# Design review: a nanobody against adenosylhomocysteine nucleosidase

This site on adenosylhomocysteine nucleosidase from Alcaligenaceae asks a binder to grip a largely polar surface. Arginines, histidines and aspartates are spread over a strand, a helix and nearby loops, and any that become buried need partners to replace the water they lose.

Target sequence: MGRLAILGALHEEIADLLAAMDPGATIHHVAMRDFHVGTLWGTPCVIALSRIGKVAAAATASIVIQEFHATRVIFTGLAGGLHQDVAVGDVVVASALMQHDMDARPLFGQHEIPLLGRVRFDADAVLSARLLESAGQFARGQADLPAGQAAQPPRVHHGLIATGDVFVNSNDYAHQLRQRLPDALCLEMEGGAMAQVCYEFGVPFAVLRVISDQADHAAKADFTDFLVNLARVYTAGILAPLLKSGALREA

Starting nanobody sequence: EVQLVESGGGVVQPGGSLRLSCAASGFTVSDSAMYWYRQAAGIERELIASIAPDGSTDYADSVKGRFTISRDNSENTMYLQMNSLRAEDTGLYYCVKSETRYPMPGHIRIDFHWGQGTLVTVSS

All structures and effects on binding described here are computational predictions, not measurements. Numbering is sequential along each chain and follows no antibody scheme.

In the starting model, the nanobody's CDR3 pairs backbone to backbone with the target strand at Val156 and His158. Binder residues Tyr35, Tyr37, Phe112 and Trp114 gather around Arg140 on the target helix. Each variant is made from, and compared with, the best design so far, called the template.

## 1. His107Ser

Binder His107, in CDR3, hydrogen-bonds to target His157 and rests against both it and Leu185. With His107Ser, predicted affinity is severely compromised. No reliable pose emerges, but serine is probably too short to cover the surface that the ring occupied.

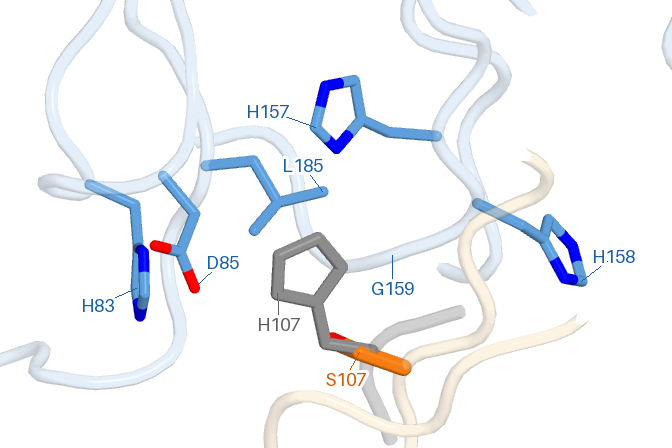
His107Ser laid onto the template's pose, with the old side chain in gray, the new one in orange and target residues, including His157 and Leu185, in blue. Here and below, any dashes link polar atoms that lie close in one sampled model; only those that persist from model to model count as bonds in the text.

## 2. His107Tyr

His107Tyr puts a larger ring in place of the same histidine, the partner of target His157 and Leu185. This variant is predicted to bind the target far worse. It cannot be placed with confidence, so no contacts explain why tyrosine fares badly in this template.

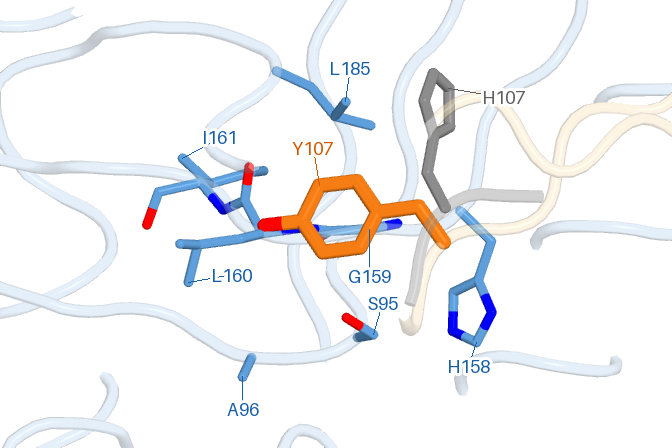
His107Tyr laid onto the template's pose, near target Ser95, His158, Gly159 and Leu185.

## 3. Ile108Leu

Binder Ile108, in CDR3, shares a backbone hydrogen bond with target His158. Checked in silico, Ile108Leu looks like a downgrade. The pose is uncertain, and since leucine offers the same backbone groups, the cause is unclear.

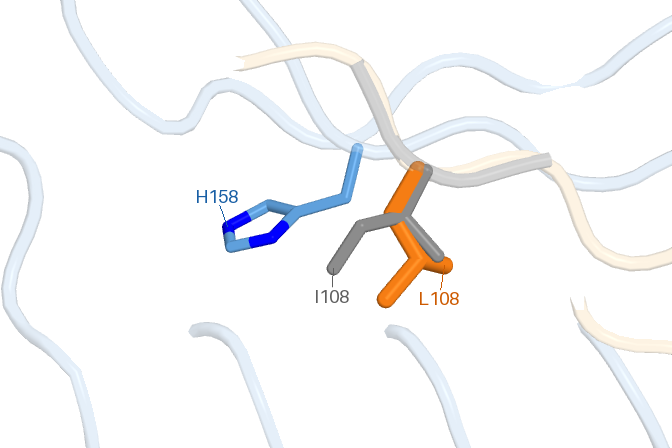
Ile108Leu beside target His158.

## 4. Ile108Tyr

Ile108Tyr places an aromatic side chain on the residue whose backbone pairs with target His158. When it is introduced into the template, predicted binding is weakened. The model settles on no dependable arrangement. The bulky ring may be hard to accommodate beside the paired strand.

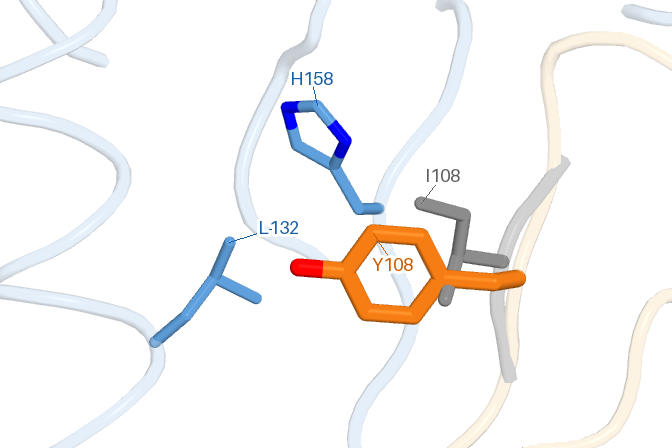
Ile108Tyr with target Leu132 and His158.

## 5. Met104Ser

Binder Met104, in CDR3, lies against target His83, Pro182 and Asp183. Met104Ser is flagged as a gain in predicted affinity and becomes the template. Serine gives up that packing and forms a hydrogen bond to target His83. A small hydroxyl plausibly suits this mostly polar patch better than a long, greasy chain.

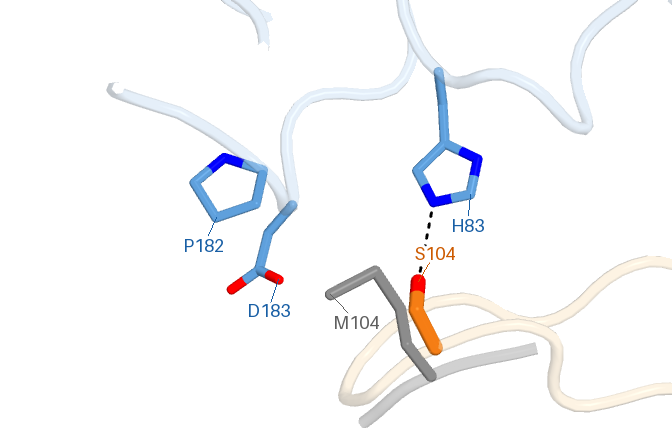
Met104Ser with target His83, Pro182 and Asp183.

## 6. Tyr35Glu/Val96Trp/Ile108Glu

Binder Tyr35, in CDR1, lies against target Arg140 and hydrogen-bonds to it. In CDR3, Val96 grazes that arginine and Ile108 pairs with target His158. Much weaker binding is computed for Tyr35Glu/Val96Trp/Ile108Glu. There is no trustworthy pose to inspect. Losing a ring beside the arginine, crowding it with tryptophan or adding charge at the strand could each contribute.

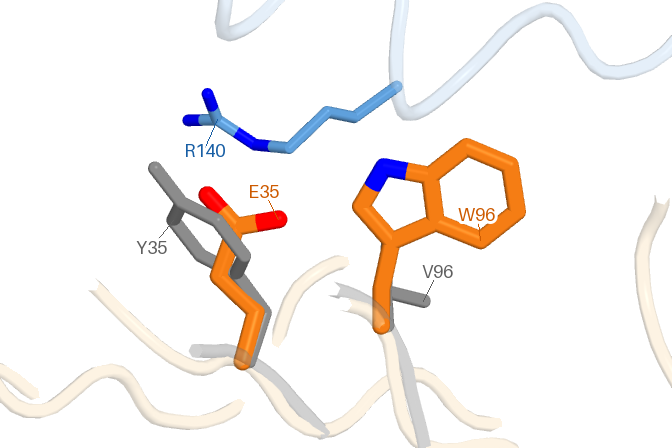
Tyr35Glu/Val96Trp laid onto the template's pose around target Arg140.

## 7. Ser98Glu/His107Tyr/Asp111Ser

In CDR3, Ser98 has no steady target contact and Asp111 rests on target Arg155. Binder His107 touches target His83, His157 and Leu185, with a hydrogen bond to His157. Predicted affinity for Ser98Glu/His107Tyr/Asp111Ser is improved, and all three changes enter the template.

Tyr107 keeps the histidine's contacts, Ser111 still meets target Arg155, and Glu98 just brushes target Arg140. Tyrosine alone fared badly in variant 2, so its effect appears to depend on its surroundings, perhaps binder Ser104 or the accompanying changes. The contacts shift too little to explain the gain.

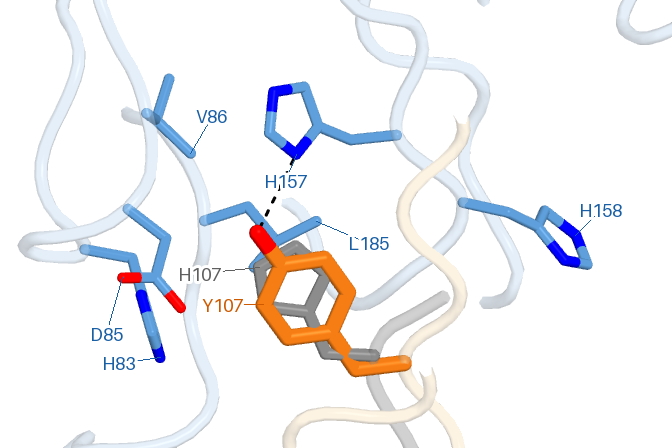
His107Tyr among target His83, Asp85, His157 and Leu185.

## 8. Gly106Ser/Tyr107Phe/Arg109Tyr

In CDR3, Gly106 skims target Ser95, His158 and Gly159, while Tyr107 hydrogen-bonds to target His157. Binder Arg109 forms a salt bridge with target Asp85 and lies along His157 and the like-charged Arg155. The Gly106Ser/Tyr107Phe/Arg109Tyr variant is expected to bind much worse. Its placement is unresolved. It removes a hydroxyl, a positive charge and glycine's flexibility together, and any of these may matter.

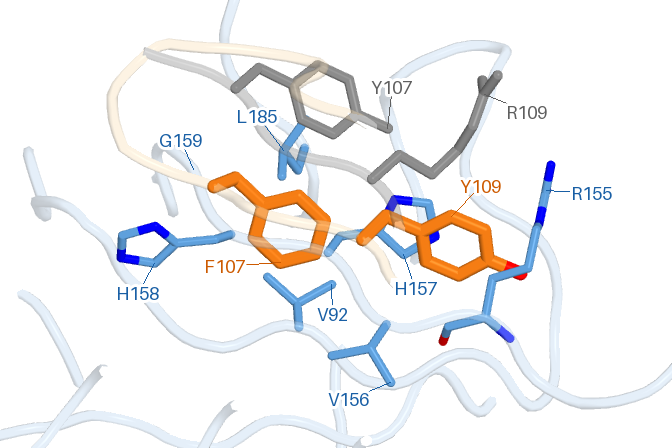
Tyr107Phe/Arg109Tyr laid onto the template's pose, near target Arg155, His157 and Leu185.

## 9. Tyr35Trp/Ile108Ser/Ile110Leu

Binder Tyr35 hydrogen-bonds to target Arg140, while CDR3 residues Ile108 and Ile110 pair with the target backbone at His158 and Val156. In the calculation, Tyr35Trp/Ile108Ser/Ile110Leu looks like a major downgrade.

Both backbone pairings survive, Leu110 adds packing against target Val156, and binder Glu98 gains a salt bridge to target Arg140. Trp35 still touches that arginine but makes no hydrogen bond to it. This loss may contribute, as may replacing two strand-favoring isoleucines.

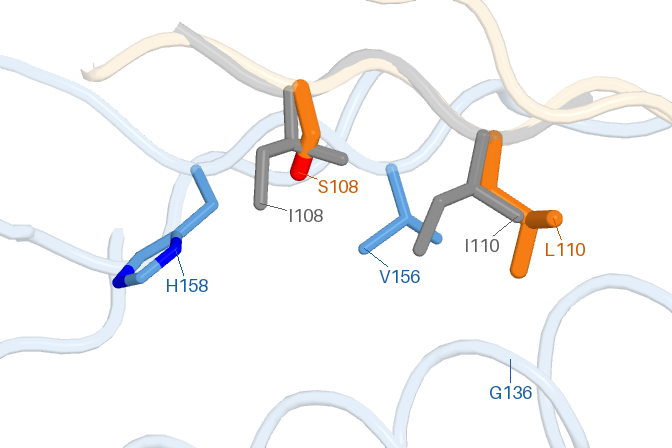
Ile108Ser/Ile110Leu with target Gly136, Val156 and His158.

## 10. Tyr107Gln

Binder Tyr107 sits against target His83, His157 and Leu185 and hydrogen-bonds to His157. When Tyr107Gln is introduced into the template, modelled binding is greatly weakened. No convincing complex results. Glutamine can still form hydrogen bonds, so this single change suggests that the ring's shape and packing surface matter.

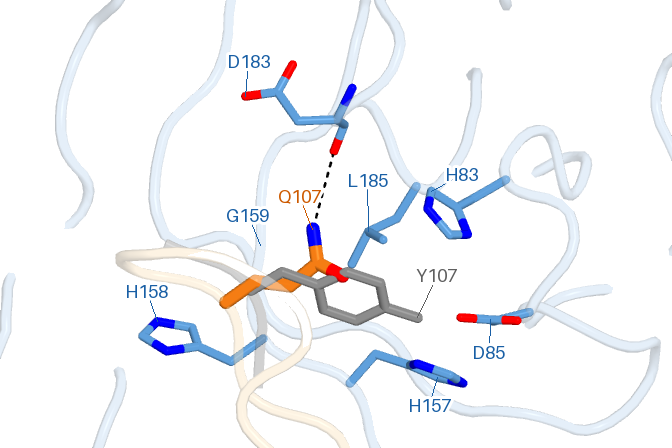
Tyr107Gln near target His83, His157 and Leu185.

## 11. Gly106Gln/Tyr107Ser/Arg109Val

Binder Gly106 lightly touches the target around Gly159, Tyr107 covers target His157 and Leu185, and Arg109 bridges to target Asp85. Gly106Gln/Tyr107Ser/Arg109Val is flagged for a steep fall in predicted affinity. The binding mode is uncertain. Loss of the ring and the salt bridge is a plausible cause, though the glycine replacement cannot be excluded.

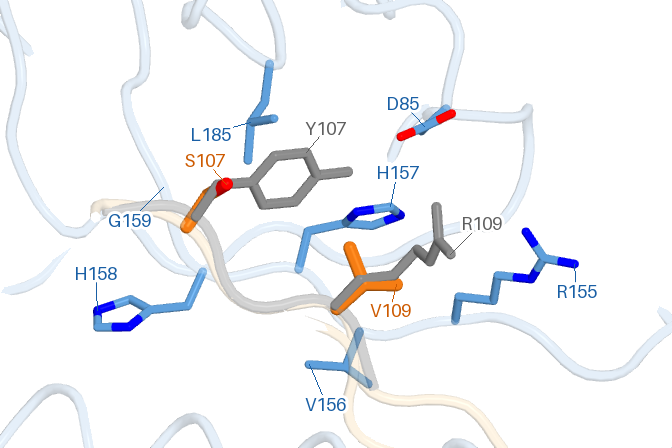
Tyr107Ser/Arg109Val with target Asp85, Arg155, His157 and Leu185.

## 12. Tyr35Arg/Gly106Ser/Phe112Trp

Binder Tyr35 engages target Arg140, and Gly106 makes only glancing contact. Phe112, in CDR3, lies on the target helix at Gly136, Ala139 and Arg140. Far weaker binding is computed for Tyr35Arg/Gly106Ser/Phe112Trp. No pose is credible enough to show why, but Arg35 could repel target Arg140, and the other changes could disturb the fit of CDR3.

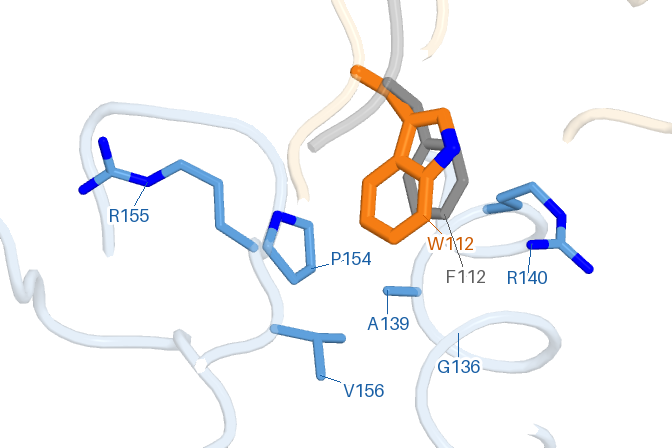
Phe112Trp beside target Gly136, Ala139, Arg140 and Val156.

## 13. Tyr35Arg/Ser104Asn/Arg109Glu

Binder Tyr35 hydrogen-bonds to target Arg140, and Arg109 pairs with target Asp85. In this template, Ser104 only grazes target Asp183. Predicted affinity for Tyr35Arg/Ser104Asn/Arg109Glu is heavily compromised. The nanobody finds no well-defined position. Repulsion is a reasonable inference, since the template's pose would put Arg35 near a target arginine and Glu109 near a target aspartate.

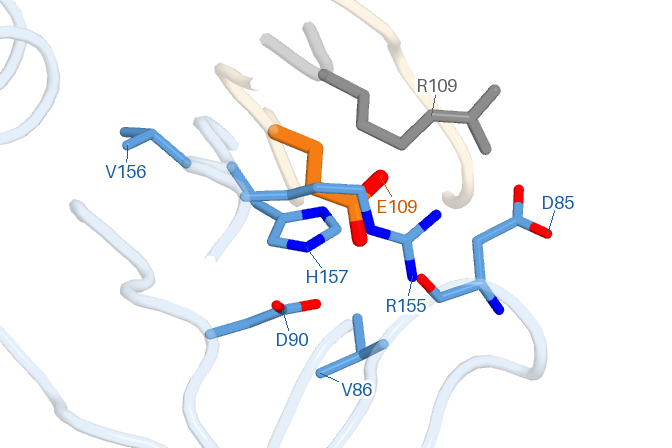
Arg109Glu laid onto the template's pose, near target Asp85, Arg155 and His157.

## 14. Ser32Ala/Thr100Ile/Ile108Leu

Binder Ser32, in CDR1, and Thr100, in CDR3, make no lasting contact with the target, while Ile108 pairs with target His158. The Ser32Ala/Thr100Ile/Ile108Leu variant is predicted to bind better and becomes the template.

Leu108 keeps the backbone hydrogen bond and also packs against target His158. Ala32 and Ile100 still lack steady contacts, though they might influence loop shape. The added packing may help, but leucine alone was unfavorable in variant 3, so the gain belongs to the combination in this background.

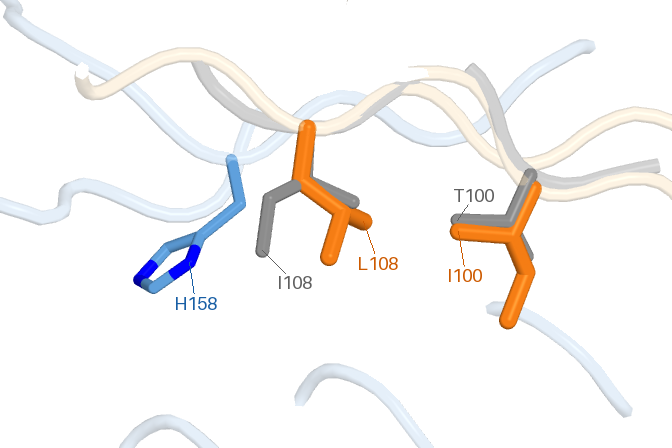
Ile108Leu/Thr100Ile with target His158.

## 15. Tyr107Arg/Arg109His/Phe112Trp

Binder Tyr107 contacts target His83, His157 and Leu185, Arg109 bridges to target Asp85, and Phe112 covers the target helix. Evaluated computationally, Tyr107Arg/Arg109His/Phe112Trp looks like a large downgrade.

Arg107 takes over the salt bridge and still touches target Leu185, but loses tyrosine's contacts with the histidines. His109 stays against target Arg155 and His157. Binder Trp112 and Ile110 gain packing against target Val156, and Glu98 bridges to target Arg140. These additions apparently cannot make up for disrupting the tyrosine and arginine arrangement, although tryptophan may carry its own cost.

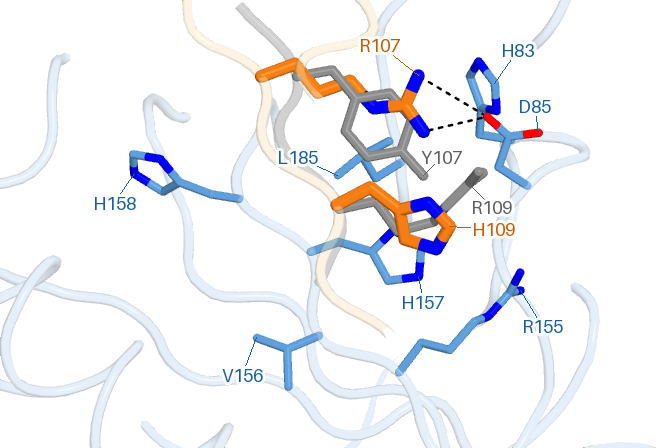
Tyr107Arg/Arg109His with target His83, Asp85, Arg155, His157 and Leu185.

## 16. Tyr107Ser/Arg109Tyr/Phe112Asp

Binder Tyr107 and Arg109 both touch target His157, the arginine also reaching Asp85, while Phe112 spans target Gly136, Ala139 and Arg140. When Tyr107Ser/Arg109Tyr/Phe112Asp is introduced, predicted binding is sharply weakened.

Ser107 scarcely reaches the target, Tyr109 makes no salt bridge, and Ser111 leaves target Arg155. Binder Asp112 and Glu98 both form salt bridges with target Arg140, but Tyr35 and framework Tyr37 lose their hydrogen bonds to it, with Tyr37 turning to target Gln137. Charge pairing seems a poor substitute for the aromatic contacts, though the losses along the strand may matter as much.

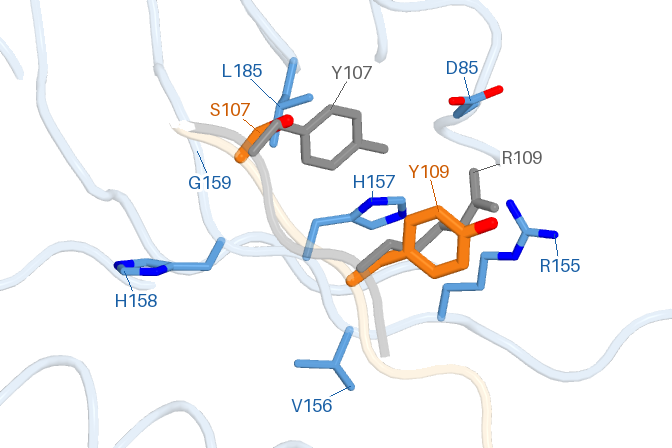
Arg109Tyr/Tyr107Ser near target Asp85, Arg155, His157 and His158.

## 17. Ser104Met/Leu108Pro/Phe112Tyr

Binder Ser104 brushes target Asp183, Leu108 pairs with and leans on target His158, and Phe112 sits on the target helix. Ser104Met/Leu108Pro/Phe112Tyr is flagged for a large drop in predicted affinity. No reliable complex is found. Proline lacks the backbone NH used in strand pairing, making it a likely contributor, but methionine also reverses an earlier gain and tyrosine adds a hydroxyl at the helix.

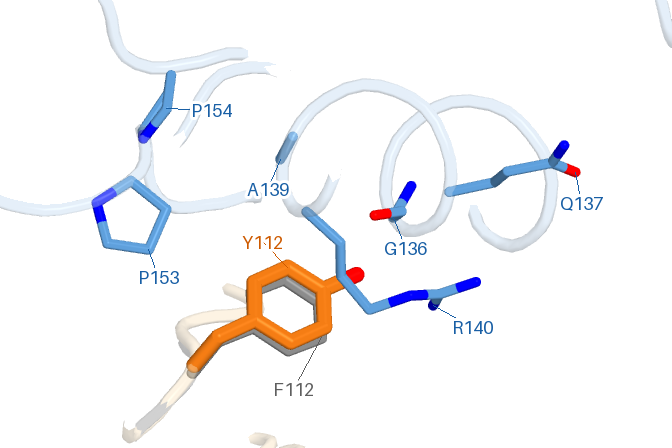
Phe112Tyr laid onto the template's pose, beside target Gly136, Ala139 and Arg140.

## The resulting design

Variant 14 is the best overall, carrying Ser32Ala/Ser98Glu/Thr100Ile/Met104Ser/His107Tyr/Ile108Leu/Asp111Ser. It is predicted to bind far better than the starting nanobody, although confidence in its modelled interface is only moderate.

Final sequence: EVQLVESGGGVVQPGGSLRLSCAASGFTVSDAAMYWYRQAAGIERELIASIAPDGSTDYADSVKGRFTISRDNSENTMYLQMNSLRAEDTGLYYCVKEEIRYPSPGYLRISFHWGQGTLVTVSS

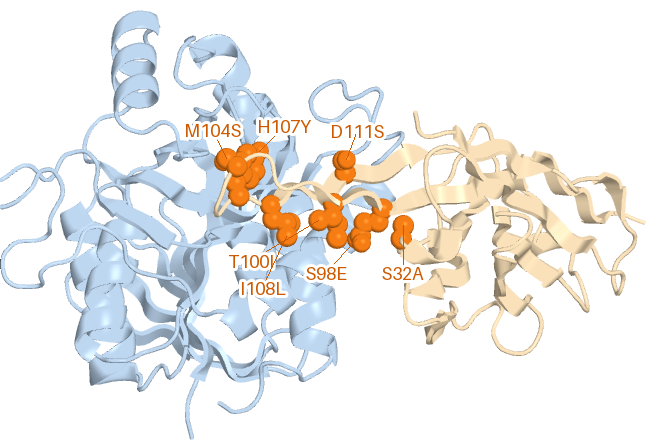
The whole final complex, with the target in pale blue, the binder in pale orange and side chains that differ from the start as orange spheres.

## What this target wants

The predictions favor a CDR3 whose positions 108 and 110 pair with the target backbone at His158 and Val156. Aliphatic side chains suit this stretch, with isoleucine at 110 and, depending on background, isoleucine or leucine at 108. Alongside, they favor a hydrogen-bonding ring at binder 107 against target His83, His157 and Leu185, either histidine or, in a suitable context, tyrosine. Binder Arg109 supplies the salt bridge to target Asp85, though it is never changed in isolation. Serine is preferred to methionine at binder 104.

At the helix, the favored designs surround target Arg140 with binder Tyr35, Tyr37, Phe112 and Trp114, both tyrosines providing hydrogen bonds. Framework Arg45 adds a salt bridge to target Asp144 in the final model.

The predictions disfavor serine or glutamine at binder 107 and, in the starting background, tyrosine at 108. On the weaker evidence of combined changes, they also disfavor proline or polar residues at 108 and replacement of binder Tyr35, Arg109 or Phe112. Added salt bridges to target Arg140 appear only in variants predicted to bind far worse, so they do not justify giving up the aromatic contacts around it.